Researcher: The target is a prepilin-type cleavage/methylation domain-containing protein from Vibrio, and the binder is a 77-residue minibinder.

Target sequence: MKTLLSVFLFTVSFQTFAIENWTGEVKWVNVDENGSAYIFIDNPRSGPKSNFTCGNHNIVYLGTKNRPANSAFLSQALMVYTTGNTIRFGIRGNGDSCEATYISAR

Starting design: SEEPLRRLLAALEDPEATDDEPFSALERALGARVRDDGDGDDGDERRRRLLSALRSNRSAHLDVIRSLKRAVAEAAQ

Co-folded model of the target and the binder:
Amino acid sequence: MKTLLSVFLFTVSFQTFAIENWTGEVKWVNVDENGSAYIFIDNPRSGPKSNFTCGNHNIVYLGTKNRPANSAFLSQALMVYTTGNTIRFGIRGNGDSCEATYISAR
Amino acid sequence: SEEPLRRLLAALEDPEATDDEPFSALERALGARVRDDGDGDDGDERRRRLLSALRSNRSAHLDVIRSLKRAVAEAAQ
Repeated sequence: MKTLLSVFLFTVSFQTFAIENWTGEVKWVNVDENGSAYIFIDNPRSGPKSNFTCGNHNIVYLGTKNRPANSAFLSQALMVYTTGNTIRFGIRGNGDSCEATYISAR
Repeated sequence: SEEPLRRLLAALEDPEATDDEPFSALERALGARVRDDGDGDDGDERRRRLLSALRSNRSAHLDVIRSLKRAVAEAAQ
């Protein structure tokens, strides 16, 4: 049971995805009426240095702010939030306009 | 307790479960997680929006579920 899922998650976390990318826990997922969605990230970290600059609440949009969310990003975020796994992701922007460039469940 | 999450994991490991089974388990687990986070009453607008988003995004979730089930089945060989 848990061993098989752990092996899968461990394997996916390998190599190039971890070097310059962020990792964290999804504290909350917000979805607005217009379909725009973002995640609140707990404990954002990126290897030896961590200078996460995505606003006061570590908010990362799952697409463009005020536009419908990317379906694949939203699916991954909801799965990670539900299961409590860590999420690996890239960002573009800072402050109130950080957007995910990719999302991977860990 | 963590019963909804445990049922989701069991559905992902069951080779005879249909795709609907893990998706329904995911719906229940998401609903439970939102309630556990304590941001409002049952039927809260946030909970409604998250569950609606999950259902509207069903096809993307089924793709992820199928990939996970395949990986689990291959690891069990």

How does the binder sit?

Modeller: Its second and third helices lie against a target helix and the neighbouring strands. From binder helix 2, Leu26 meets target Met79 and Thr82, while Leu30, Arg33, Val34 and Asp37 gather around target Tyr81. Binder helix 3 runs from target Trp28, Val29 and Val31 across to Ser71, Ser75 and Leu78. These structures and all the effects that follow come from a structure prediction model, so real binding may differ.

Researcher: What does A60Y do in the binder?

Modeller: Ala60, in helix 3, only grazes target Ser71 and Ser75. With tyrosine, predicted binding is reduced, and the starting design stays. The mutant has no reliable placement, though the ring may simply be too big for this spot.

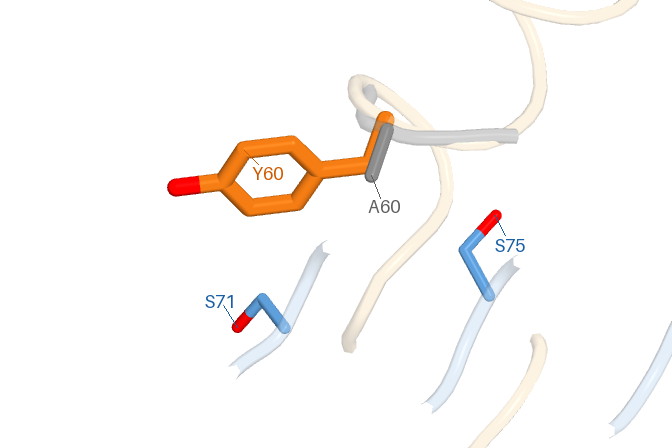
A60Y, with the old side chain in gray, the new one in orange, and target Ser71 and Ser75 in blue. Only one of the repeated predictions is pictured each time, with dashes for its possible hydrogen bonds; some don't hold up in repeat predictions, and the text doesn't count them.

Researcher: And L26F, in helix 2?

Modeller: Leu26 rests against target Met79 and Thr82. The mutation is predicted to boost binding greatly, giving the best design so far. Phe26 keeps those contacts and also reaches target Leu78, so the larger ring probably covers this hydrophobic patch more fully.

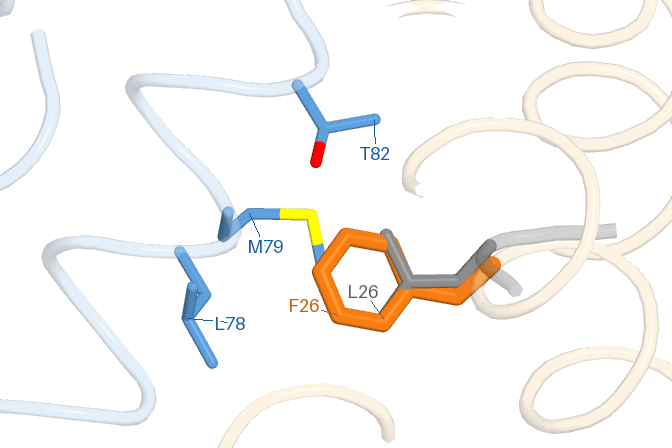
L26F beside target Leu78, Met79 and Thr82.

Researcher: With Phe26 carried forward, what about V64S?

Modeller: Val64, in helix 3, touches target Gln76. Predicted binding is essentially unchanged, and valine stays. Ser64 hydrogen-bonds to target Ser75 and Gln76, but other contacts go, including binder Asn57's bond to target Ser75. The gains and losses may cancel.

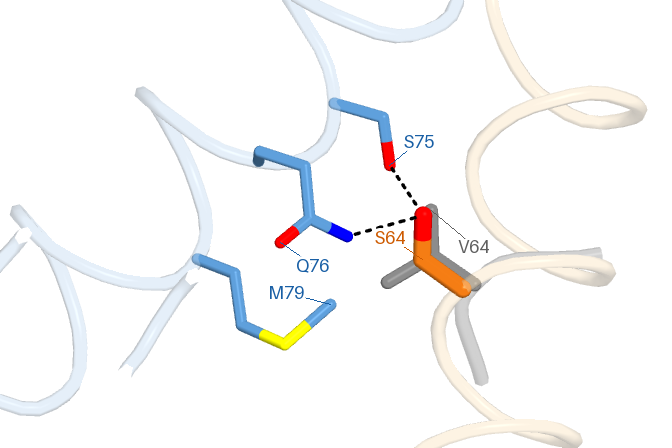
V64S with target Ser75, Gln76 and Met79.

Researcher: How does A60S fare?

Modeller: In the best design so far, Ala60 lies against target Ser71. The serine mutant comes out far ahead in the prediction and is kept. Ser60 holds that contact and adds hydrogen bonds to the target's Ser71 backbone and Ser75. A small hydroxyl side chain seems to suit this polar spot, where tyrosine was probably too bulky.

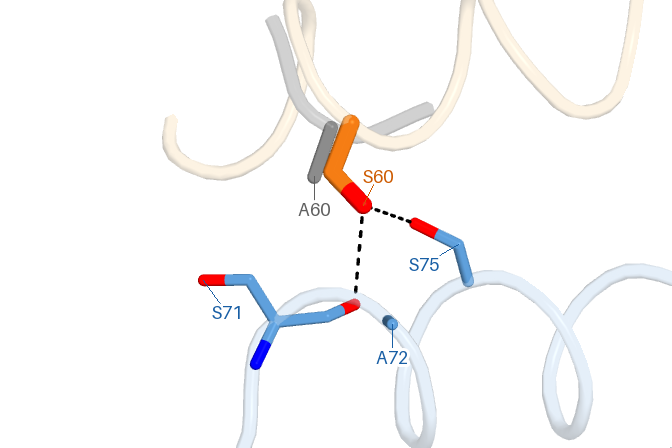
A60S near target Ser71, Ala72 and Ser75.

Researcher: So the best design so far has Phe26 and Ser60. What happens on adding A29L?

Modeller: Ala29, in helix 2, just brushes target Thr82. The predicted effect is negative. Leu29 makes fuller contact with that threonine, so the contacts don't explain the decline.

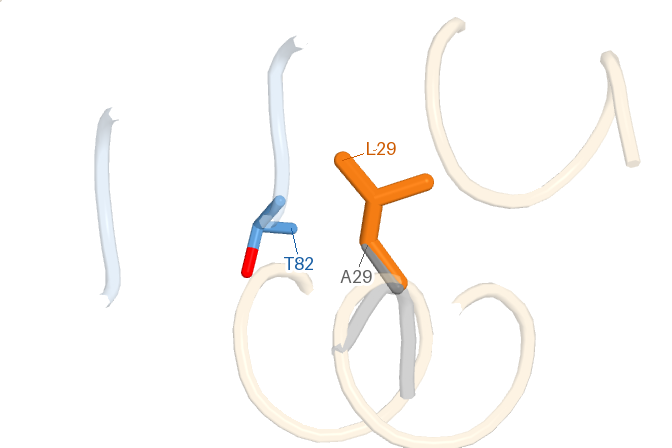
A29L next to target Thr82.

Researcher: What about D37M and L68F together?

Modeller: Asp37, in helix 2, hydrogen-bonds to target Tyr81, and Leu68, in helix 3, leans on target Met79. The pair is predicted to be very harmful. Met37 only skims target Trp28 and Tyr81, while Phe68 touches target Met79 and Ala105. Binder Val34 and Leu54 also lose hold of target Tyr81 and Leu78, respectively. The missing hydrogen bond may matter, but neither mutation can be blamed alone.

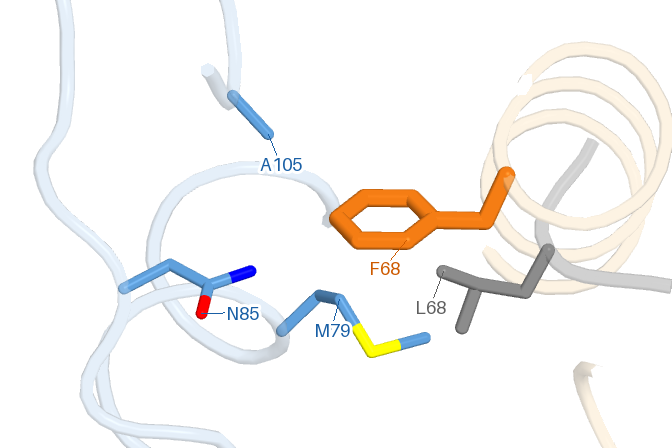
L68F among target Met79, Asn85 and Ala105.

Researcher: And F26L, putting leucine back?

Modeller: Phe26 spans target Leu78, Met79 and Thr82. Predicted binding is sharply reduced. Leu26 still meets the latter two but falls short of Leu78, which suggests that the ring's reach matters with binder Ser60 present too.

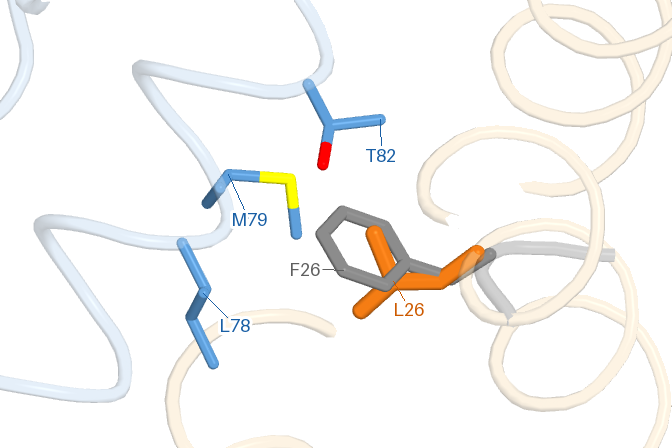
F26L with target Leu78, Met79 and Thr82.

Researcher: Suppose F26L is combined with V64S?

Modeller: Phe26 covers that same patch, and Val64 now sits against target Ser75 and Met79. This mutant comes out far behind in the prediction, with no dependable pose to inspect. F26L alone is already costly and could account for much of the drop.

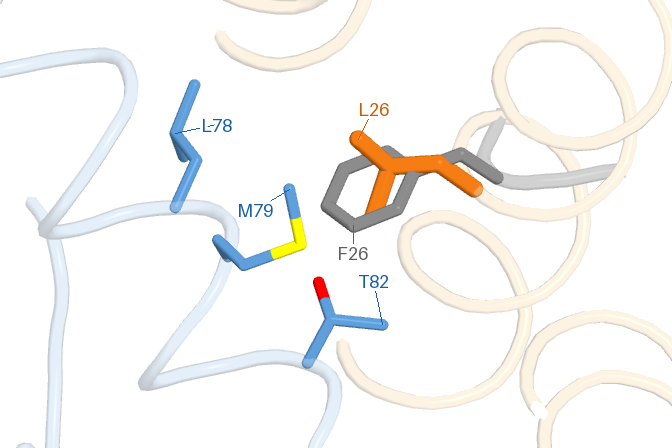
F26L in the double mutant, with target Leu78, Met79 and Thr82.

Researcher: What does L5A do, over in helix 1?

Modeller: Leu5 contacts target Thr83. Shortening it is predicted to diminish binding. Ala5 makes no lasting contact with the target, presumably because a methyl group cannot bridge the gap.

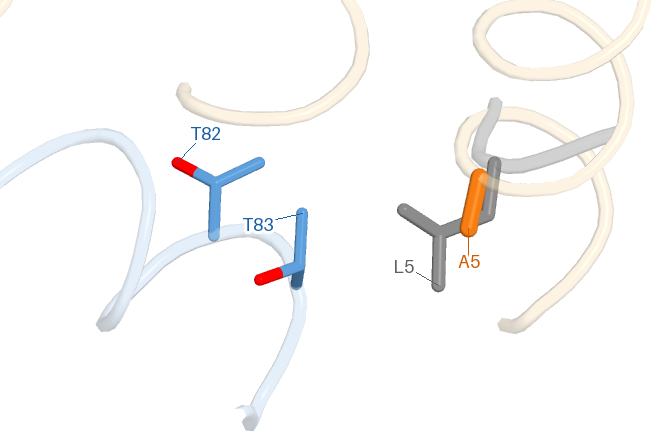
L5A near target Thr82 and Thr83.

Researcher: And L5R at the same position?

Modeller: This again replaces the leucine touching target Thr83, and the predicted effect is strongly negative. Arg5 touches that threonine and hydrogen-bonds to its backbone. However, binder Leu54 leaves target Leu78, and binder Asn57 loses its packing and backbone bond with target Ser71. Accommodating the long, charged side chain may unsettle helix 3.

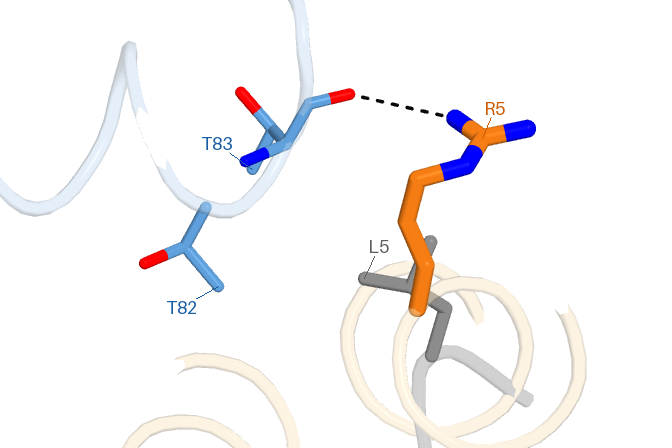
L5R beside target Thr82 and Thr83.

Researcher: How about F26Y?

Modeller: Phe26 lies across target Leu78, Met79 and Thr82. Adding the hydroxyl is predicted to be very harmful. Tyr26 keeps the latter two contacts and hydrogen-bonds to the target's Met79 backbone, but target Leu78 loses contact with binder positions 26, 30 and 54. Satisfying the hydroxyl probably shifts the ring and loosens the hydrophobic cluster.

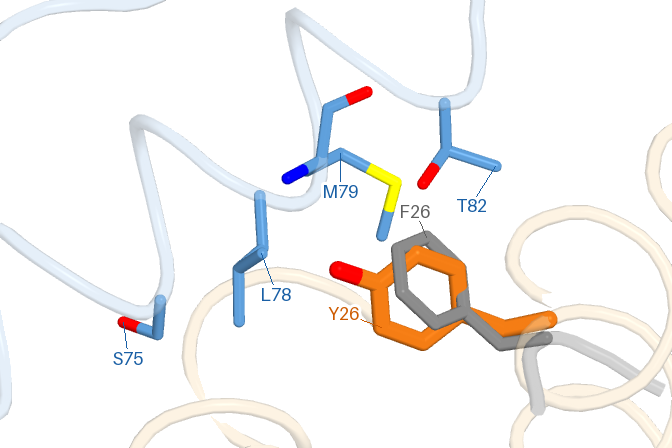
F26Y with target Ser75, Leu78, Met79 and Thr82.

Researcher: What comes of R49L with L54W, both in helix 3?

Modeller: Arg49 has only glancing contact with target Val31, Asp32 and Glu33, while Leu54 rests on target Leu78. Predicted binding is greatly reduced. Leu49 meets target Glu33, and Trp54 touches target Leu78 and Met79, but binder Phe26 and Leu30 both part from Leu78. The tryptophan may crowd them out, although its effect isn't separated from that of R49L.

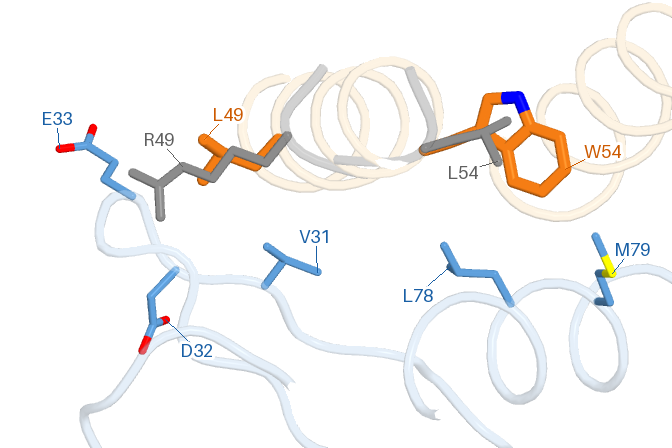
R49L and L54W with target Val31, Asp32, Glu33, Leu78 and Met79.

Researcher: And F26Y with L50F?

Modeller: Phe26 covers target Leu78, Met79 and Thr82, and Leu50, in helix 3, touches Val29 on a target strand. The mutant falls far behind in the prediction and cannot be placed with confidence. Since F26Y alone does badly, this says little about L50F.

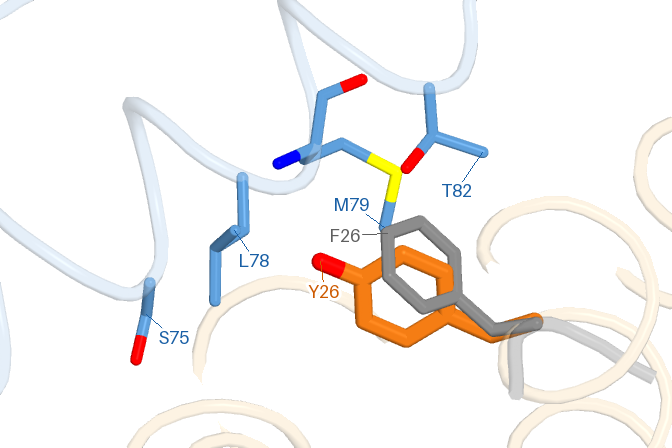
F26Y in the double mutant, with target Ser75, Leu78, Met79 and Thr82.

Researcher: What is the effect of N57L?

Modeller: Asn57, in helix 3, hydrogen-bonds to target Ser75 and to both the side chain and backbone of Ser71, and it touches target Leu74. Leucine is predicted to diminish binding severely. No trustworthy pose emerges, but leucine is similar in size and lacks the amide, so lost hydrogen bonding is the likely cause.

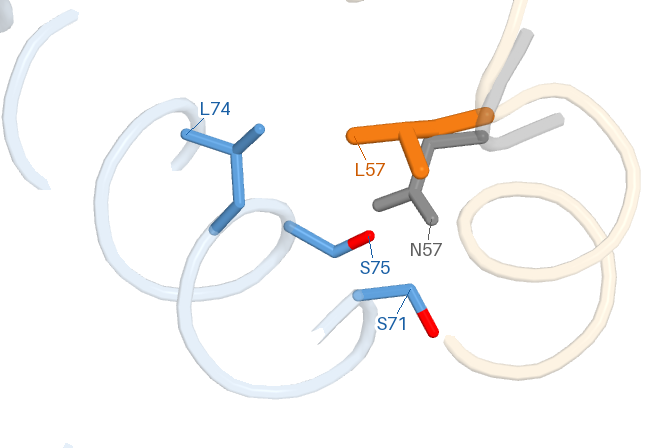
N57L near target Ser71, Leu74 and Ser75.

Researcher: How does R33M compare with the best design so far?

Modeller: Arg33, in helix 2, lies along target Tyr81 and hydrogen-bonds to its backbone. The predicted effect is large and negative, and the mutant's position is uncertain. Methionine offers a long side chain but cannot donate that hydrogen bond, so arginine's polar tip probably matters.

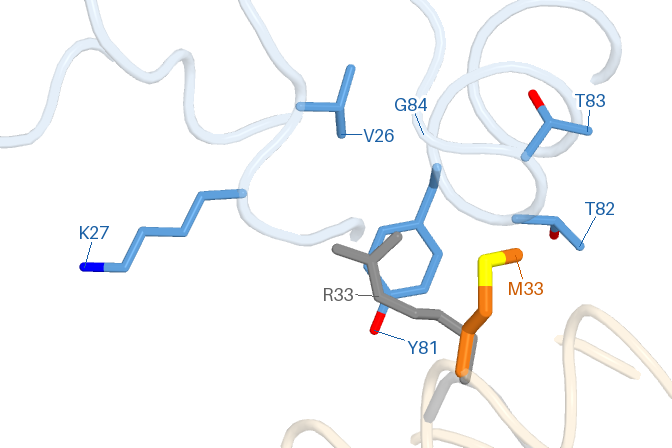
R33M laid onto the earlier design's pose, with target Val26, Lys27, Tyr81, Thr82, Thr83 and Gly84.

Researcher: What does V64S alone do now that the binder has Ser60?

Modeller: Here Val64 contacts target Ser75 and Met79. This time predicted binding is reduced. Ser64 again hydrogen-bonds to target Ser75 and Gln76, and binder Asn57 again loses its bond to Ser75. Now binder Ser60 also loses its bonds to target Ser75 and the Ser71 backbone. That added cost may explain why the mutation looks harmless only in the Ala60 design.

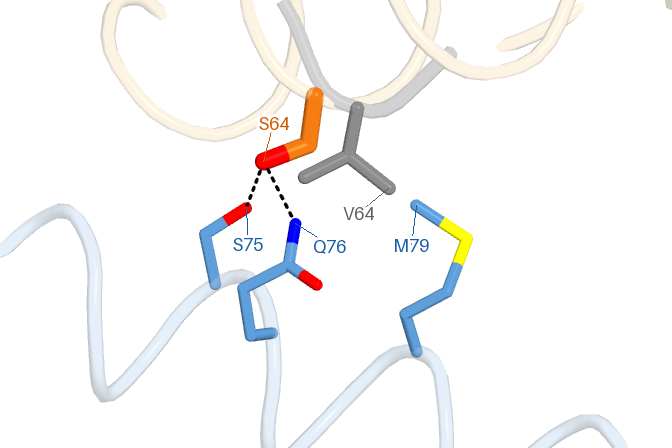
V64S beside target Ser75, Gln76 and Met79.

Researcher: What about R33I with N57K?

Modeller: Arg33 bonds to the target's Tyr81 backbone, and Asn57 to target Ser71 and Ser75. Replacing both is predicted to be very harmful, and no convincing arrangement is found. Disrupting both polar anchors is a plausible cause, though their shares can't be separated.

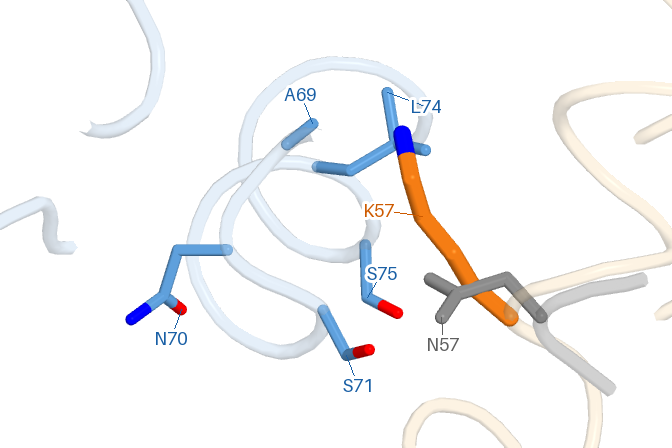
N57K laid onto the earlier design's pose, with target Ala69, Asn70, Ser71, Leu74 and Ser75.

Researcher: And H61V with L68K, in helix 3?

Modeller: His61 touches target Ser75 and hydrogen-bonds to it through the binder backbone, while Leu68 rests on target Met79. Predicted binding is improved, and both mutations are kept. Val61 preserves the histidine's contacts, and Lys68 hydrogen-bonds to the backbone of target Arg106. Binder Ser60 gains a bond to the side chain of target Ser71, although binder Asn57 gives up some contacts. Lysine's reach to the end of the target chain may help, but neither mutation can be credited alone.

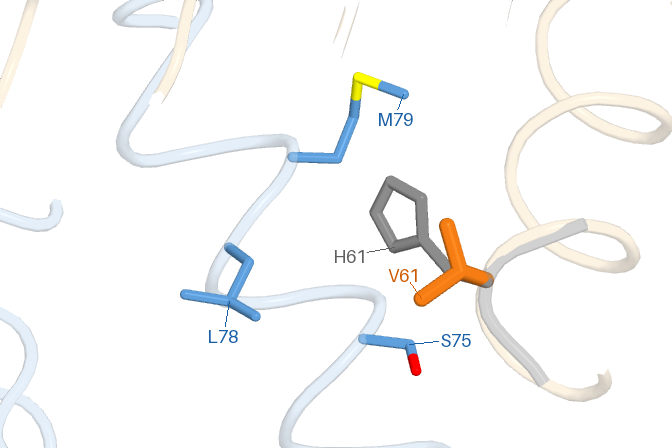
H61V with target Ser75, Leu78 and Met79.

Researcher: Which design is best overall?

Modeller: The one carrying L26F, A60S, H61V and L68K, which comes out far ahead of the start in the prediction and has a confidently modelled interface.

Final design: SEEPLRRLLAALEDPEATDDEPFSAFERALGARVRDDGDGDDGDERRRRLLSALRSNRSSVLDVIRSKKRAVAEAAQ

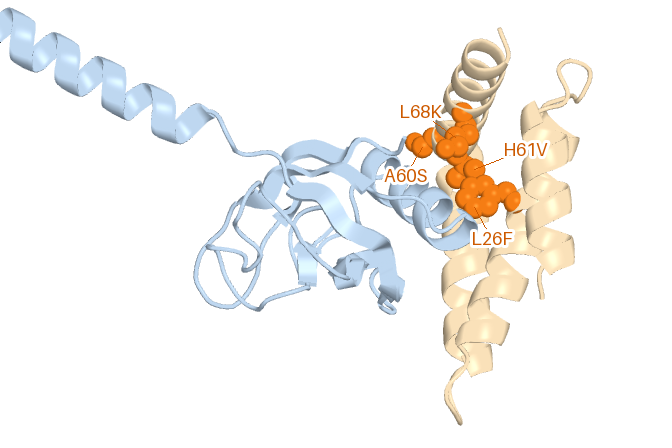
The whole final complex, with the target pale blue, the binder pale orange, and side chains that differ from the start as orange spheres.

Researcher: What does this target want from a binder?

Modeller: The predictions favor a closely fitted hydrophobic centre with polar anchors on either side. The centre is target Leu78, Met79 and Thr82, covered by phenylalanine at binder position 26, with binder Leu30 and Leu54 joining it on Leu78. On one side, binder Arg33 and Asp37 hydrogen-bond to target Tyr81, and binder Leu5 reaches target Thr83. On the other, the target's Ser71 and Ser75 region suits compact polar side chains, asparagine at binder position 57 and serine at 60. Further along the binder, they favor keeping Val64 and taking Val61 and Lys68 as a pair.

In the binder, the predictions argue against leucine or tyrosine at 26, extra bulk at 29, a large ring at 60, alanine or arginine at 5, and nonpolar replacements at 33 or 57. They also warn against judging a mutation by its new hydrogen bonds: binder Arg5, Tyr26 and Ser64 all bond to the target, but established contacts are lost elsewhere, and none improves predicted binding.